# An antibody Fv against a Deinococcus RelE family toxin

The surface this antibody covers joins a helical face, a neighbouring stretch of strand and a loop near the target's N terminus, mixing greasy side chains with charged ones. It belongs to a RelE family toxin from a type II toxin-antitoxin system of Deinococcus. Every structure and outcome here is computed, so binding is predicted and never measured.

Target sequence: MTGPQATGPYQVNLTPKAVEMLEAVTDRREREALLERIEALAADPELQGKALLGELRGHRSVRAVGQRYRIVYRVIRDEVVVLVIGVGRRREGNRRDVYAQIERLDADEREK

Starting Fv: VH: EVQLLESGGGLVQPGGSLRLSCAASGFTLGTYTMNWVRQAPGKGLEWVSSISMIGGKIYYADSVKGRFTISRDNSKNTLYLQMNSLRAEDTAVYYCAGSNLQGQLIVWGQGTTVTVSS VL: DIQMTQSPSSLSASVGDRVTITCRSSQRIGDRLNWYQQKPGKAPKLLIFVASNLQSGVPSRFRGSGSETDFTLTISGLQPEDSATYYCQQAGSSSLTFGGGTKVEIK

Residues are numbered sequentially along each chain, without an antibody numbering scheme. Each variant is built on the baseline, the best design so far, and compared with it.

## The rim and the target's N-terminal loop

Q: Heavy-chain T28 rests on target P16, light-chain V50 rests on target T7, and light-chain S94 has no steady partner. What happens with heavy-chain T28I plus light-chain V50L and S94T?

A: Predicted affinity falls sharply, and the model cannot place the antibody with confidence. Each swap adds bulk, but without a reliable structure there are no contacts to explain the loss.

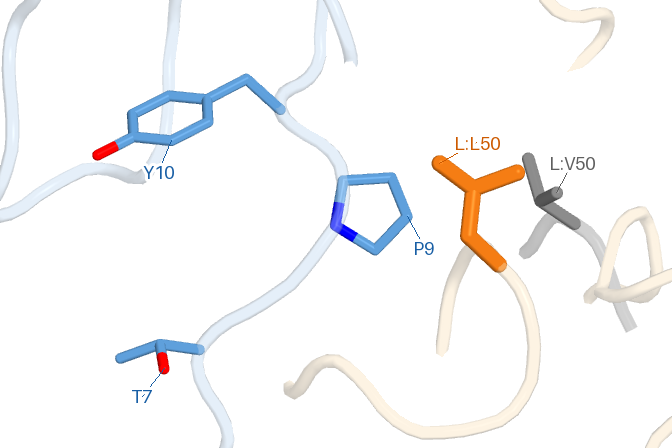
Light-chain V50L near target T7, P9 and Y10, with the old side chain gray, the new one orange and target residues blue. Here and below, any dashes link polar atoms that lie close in one sampled model; the text counts only contacts that most of the models share.

Q: Heavy-chain I106 grazes target Q11, light-chain F49 lies against target P9 and Q11, and light-chain G92 brushes target T2 and G3. How do heavy-chain I106K and light-chain F49P and G92Y fare together?

A: The variant underperforms in silico. K106 hydrogen-bonds to target Q11 and Y92 meets target P4, but P49 hardly reaches Q11, and heavy-chain K57 loses its salt bridge to target E32. Giving up the aromatic ring may cost more than the additions repay, though no swap is tested alone.

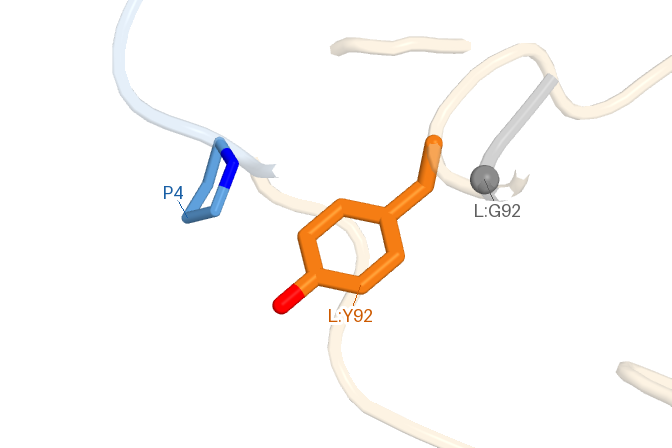
Light-chain G92Y beside target P4.

Q: Light-chain N53, in CDR-L2, sits against target P9. What does N53R do?

A: Predicted affinity decreases. The arginine lies against target G8 and V80 instead, and heavy-chain Q104 gains a hydrogen bond to target Q11. A long, charged side chain may be a poor match for these uncharged neighbours, since it finds no salt bridge.

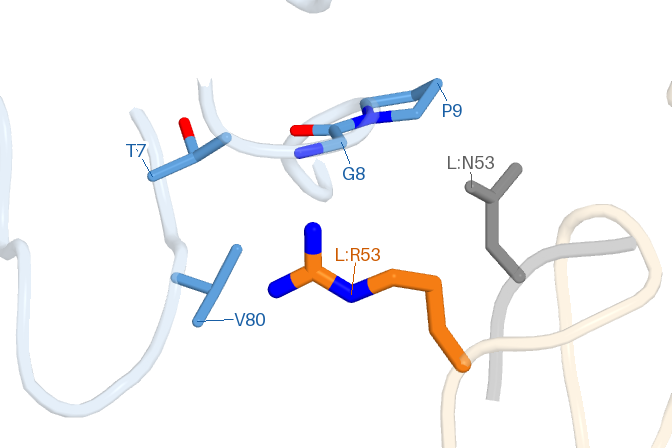
Light-chain N53R among target T7, G8, P9 and V80.

## The helical face and its edge

Q: Heavy-chain I54, in CDR-H2, nestles among target V19, L22, E23 and R31. What comes of I54F?

A: Predicted affinity rises, and this variant becomes the baseline. The ring keeps those neighbours and also reaches target L35, as does heavy-chain M53. Heavy-chain Q102 gains a hydrogen bond to the backbone of target E39, while the bridge from heavy-chain K57 to target E32 disappears. Phenylalanine probably fills this patch better, covering the leucines and the greasy stems of the charged residues.

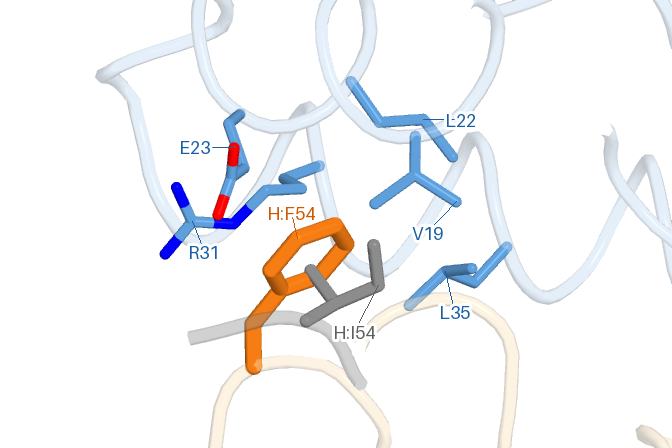
Heavy-chain I54F among target V19, L22, E23, R31 and L35.

Q: Heavy-chain T28, in CDR-H1, still leans on target P16. How does T28D compare?

A: It underperforms in silico. Aspartate touches the same proline, so the contacts do not explain the difference. Possibly the charge gives up some water without finding a partner.

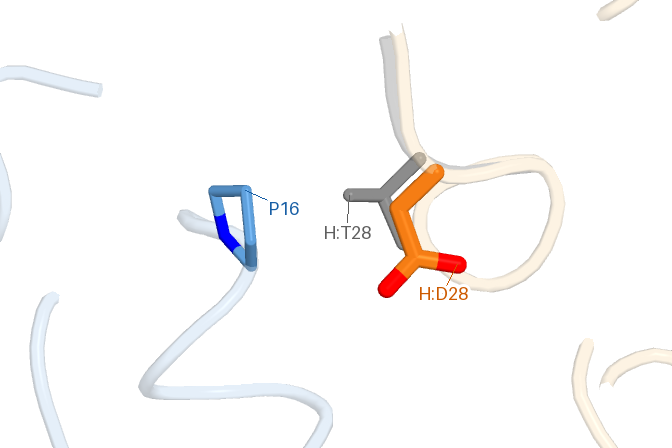
Heavy-chain T28D next to target P16.

## The strands and their surroundings

Q: Heavy-chain K57 now only skims target E32 and E36, light-chain F49 covers target Q11 and V80, and light-chain V50 meets target P9. What follows from heavy-chain K57V with light-chain F49I and V50M?

A: Predicted affinity decreases steeply, and no dependable binding geometry emerges. Removing the ring at light-chain 49 is again a suspect, but so are the other swaps, including the loss of a positive charge near target glutamates.

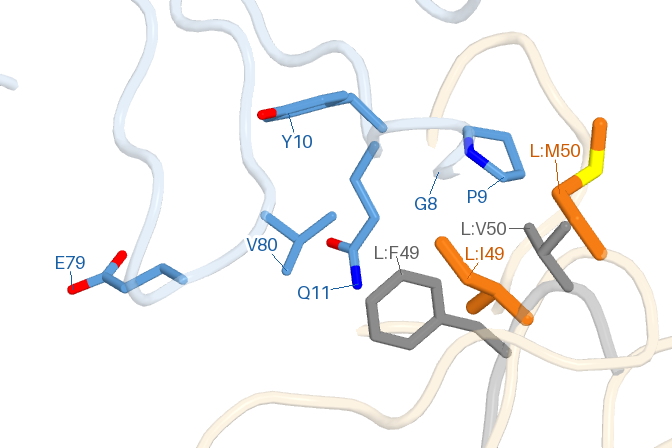
Light-chain F49I and V50M with target G8, P9, Y10, Q11, E79 and V80.

Q: Heavy-chain Q102, in CDR-H3, lies against target Q11, V12 and A42 and hydrogen-bonds to the backbone of target E39. Light-chain N53 grazes target P9 and V80, and light-chain G92 grazes target T2 and G3. What about heavy-chain Q102I with light-chain N53Y and G92Y?

A: This variant underperforms in silico by a wide margin. I102 touches target P9 and A42, Y53 touches target V80, and Y92 finds no lasting partner. The backbone hydrogen bond is gone, as is one from heavy-chain N100 to target Q11. Isoleucine cannot stand in for an amide, which may account for part of the loss.

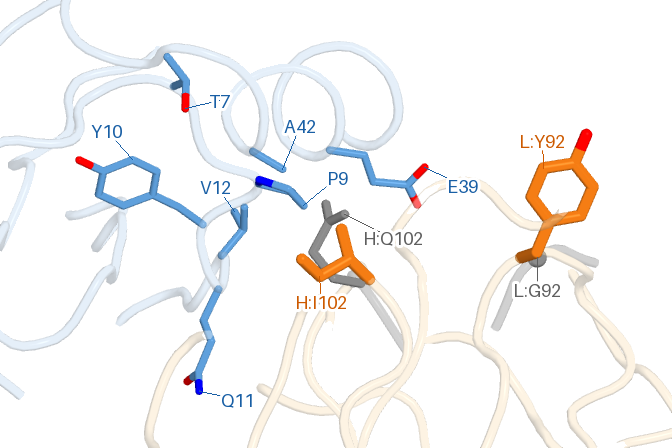
Heavy-chain Q102I and light-chain G92Y with target T7, P9, Y10, Q11, V12, E39 and A42.

Q: Heavy-chain G30 just reaches target V19, while heavy-chain Q102 and light-chain F49 hold the contacts described above. Where do heavy-chain G30K and Q102L plus light-chain F49T lead?

A: Predicted affinity falls. K30 rests on target V19 and forms a salt bridge with target E23, but the antibody shifts. L102 keeps target Q11 and A42 without the backbone hydrogen bond, and T49 scarcely touches Q11. Heavy-chain M53 leaves target L35, and heavy-chain N100 loses its bond to Q11. The new salt bridge apparently cannot offset these combined losses.

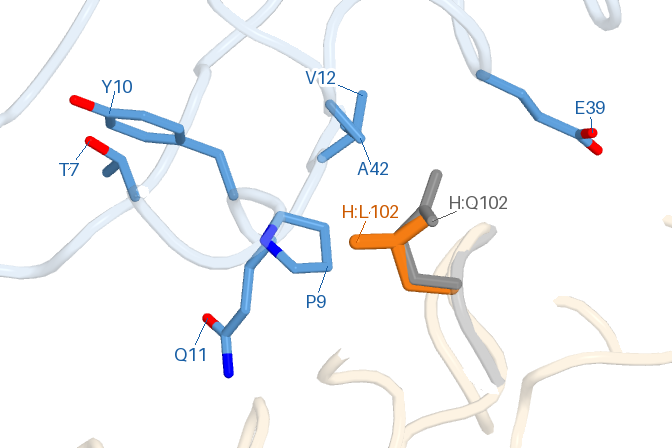
Heavy-chain Q102L with target T7, P9, Y10, Q11, V12, E39 and A42.

## The light-chain loops and their neighbours

Q: Light-chain G30, in CDR-L1, makes glancing contact with target A6. What is the effect of G30Q?

A: Predicted affinity holds about steady, so the baseline stays. The glutamine hydrogen-bonds to target T7, but a bond on an exposed loop may do little more than replace one to water.

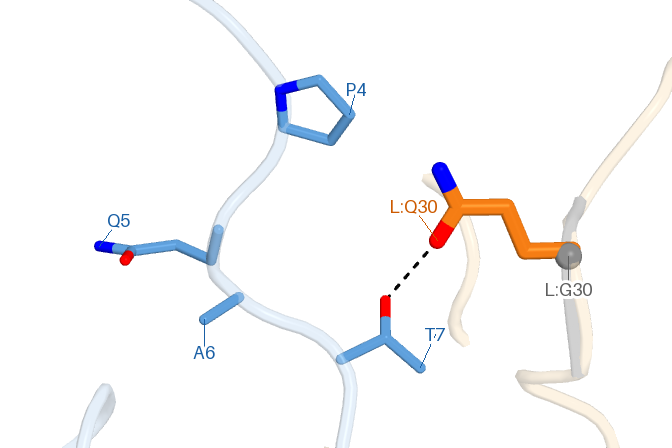
Light-chain G30Q along target P4, Q5, A6 and T7.

Q: Heavy-chain N100 hydrogen-bonds to target Q11, light-chain I29 has no regular contact, and light-chain V50 rests on target P9. How does heavy-chain N100S perform with light-chain I29T and V50Y?

A: It runs level with the baseline in silico and is not kept. S100 only brushes target Q11, V12 and N13, T29 stays out of contact, and Y50 covers target P9 and Y10. Light-chain R32 gains a salt bridge to target E39, and heavy-chain Q102 moves its backbone bond from target E39 to V12. Gains and losses may cancel.

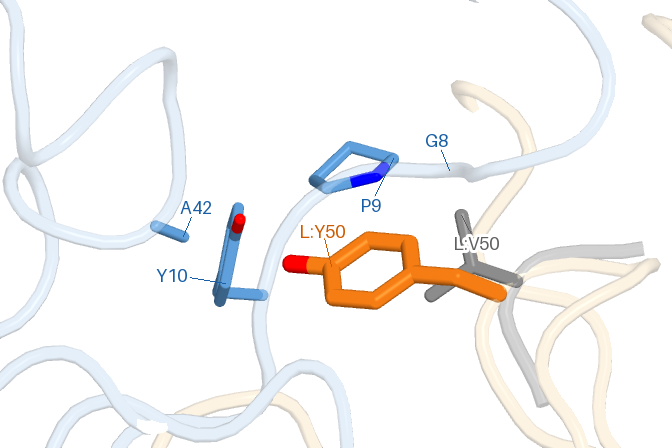
Light-chain V50Y with target G8, P9, Y10 and A42.

Q: Heavy-chain G30 skims target V19, light-chain D31 skims target A6 and T7, and light-chain R32 hydrogen-bonds to T7. What results from heavy-chain G30A with light-chain D31E and R32P?

A: Predicted affinity increases, and all three swaps enter the baseline. A30 lightly touches target V19 and E23, while E31 and P32 have no steady contact. Heavy-chain T31 leaves target P16, and heavy-chain F54 leaves target V19. The contacts do not explain the gain. Alanine and proline both restrict backbone motion and might steady their loops, but no single swap can take the credit.

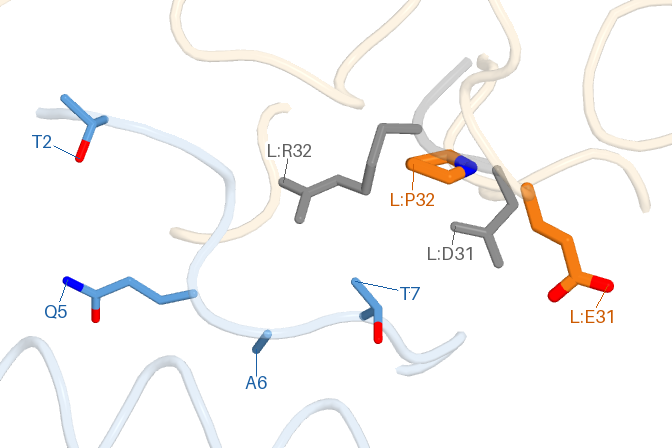
Light-chain R32P and D31E near target T2, Q5, A6 and T7.

## CDR-H2 and CDR-H3 across helix and strand

Q: Heavy-chain K57 now forms a salt bridge with target E36, heavy-chain L101 lies on target I38 and E39, and heavy-chain Q102 bonds to the backbone of E39. What happens with heavy-chain K57F, L101R and Q102M?

A: Predicted affinity falls a long way, and the complex can no longer be modelled confidently. The swaps remove a charge partner, put a charge where leucine packed, and take away an amide. Any of these could matter.

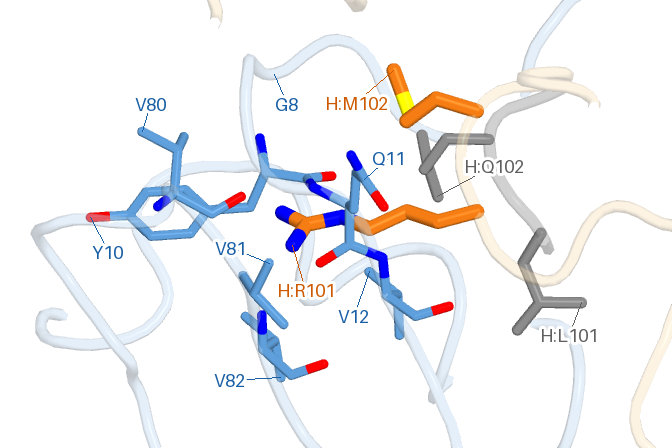
Heavy-chain L101R and Q102M, laid onto the earlier design's pose, with target G8, Y10, Q11, V12, V80, V81 and V82.

Q: Heavy-chain F54 contacts target L22, E23, R31 and L35. In this baseline, what does F54I do?

A: The reversal underperforms in silico. Isoleucine keeps target E23 and R31 but loses both leucines, and heavy-chain M53 also leaves L35. Heavy-chain T28 and T31 settle on target P16. With the earlier forward swap, this suggests that the ring helps by reaching the hydrophobic part of the helical face.

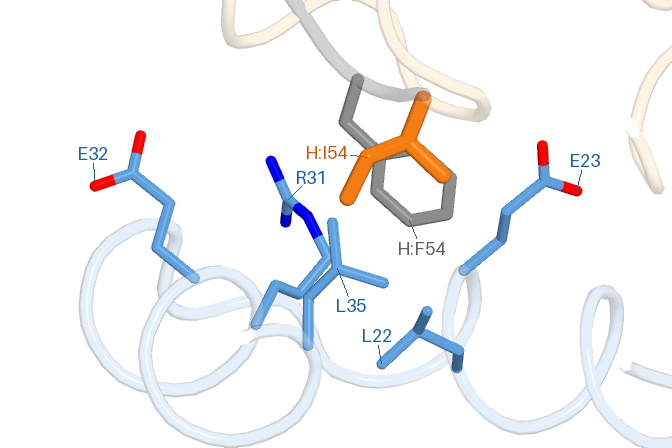
Heavy-chain F54I among target L22, E23, R31, E32 and L35.

Q: The amide of heavy-chain N100 hydrogen-bonds to target Q11. How does the similarly shaped N100D fare?

A: Predicted affinity decreases. Aspartate rests against target Q11 and bonds to the backbone of target V12 instead, while heavy-chain Q102 loses contact with Q11. Heavy-chain T31 meets target P16, and heavy-chain M53 and F54 reach target V19. The charge may be costly here, since neutral serine is tolerated, albeit alongside other swaps.

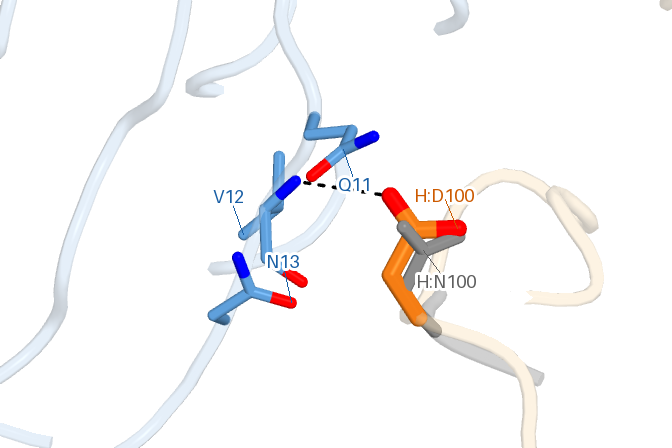
Heavy-chain N100D beside target Q11, V12 and N13.

Q: Starting again from heavy-chain N100 and its bond to target Q11, what does N100F bring?

A: Predicted affinity decreases drastically, leaving no trustworthy placement for the antibody. The ring is probably too bulky for this spot, and it offers the strand no hydrogen bond.

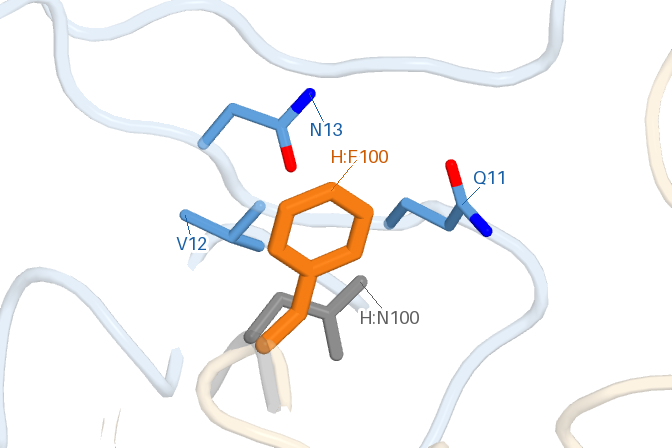
Heavy-chain N100F beside target Q11, V12 and N13.

## What the target wants from a binder

The best design carries heavy-chain G30A and I54F with light-chain D31E and R32P. It far outperforms the start in silico, and its interface is modelled with confidence.

Final Fv: VH: EVQLLESGGGLVQPGGSLRLSCAASGFTLATYTMNWVRQAPGKGLEWVSSISMFGGKIYYADSVKGRFTISRDNSKNTLYLQMNSLRAEDTAVYYCAGSNLQGQLIVWGQGTTVTVSS VL: DIQMTQSPSSLSASVGDRVTITCRSSQRIGEPLNWYQQKPGKAPKLLIFVASNLQSGVPSRFRGSGSETDFTLTISGLQPEDSATYYCQQAGSSSLTFGGGTKVEIK

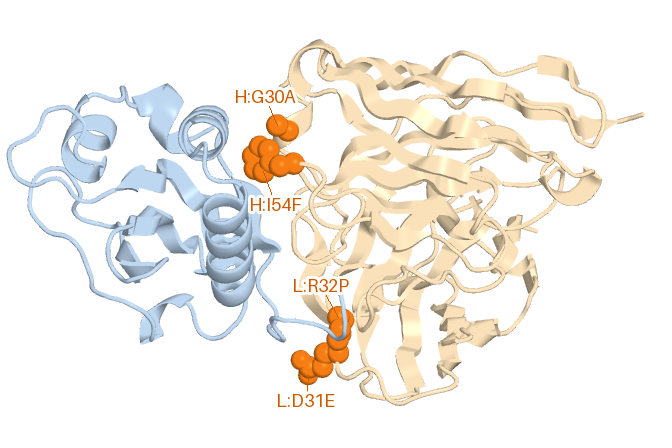
The whole final complex, with the target pale blue, the binder pale orange and side chains that differ from the start as orange spheres.

On the helical face, the predictions favor an aromatic ring at heavy-chain 54, against target L22, E23, R31 and L35. This is the best-supported preference, tested alone in both directions. Nearby, hydrophobic heavy-chain M53 covers target L14 and L35, heavy-chain L101 lies on target I38 and E39, and heavy-chain K57 pairs with target E36.

Along the strand, they favor neutral polar side chains: a compact one at heavy-chain 100, which joins light-chain Q55 in bonding to target Q11, and glutamine at heavy-chain 102, which reaches the backbone of target E39. They also lean toward keeping the ring of light-chain F49 over target Q11 and V80. Every variant replacing Q102 or F49 underperforms, though always with other swaps present.

The predictions disfavor aspartate at heavy-chain 28 or 100, a bulky ring at heavy-chain 100, and arginine at light-chain 53. Extra contacts with the target's N-terminal loop bring no clear computed benefit, so the better bet is to pack the helical face while preserving the polar contacts beside the strand.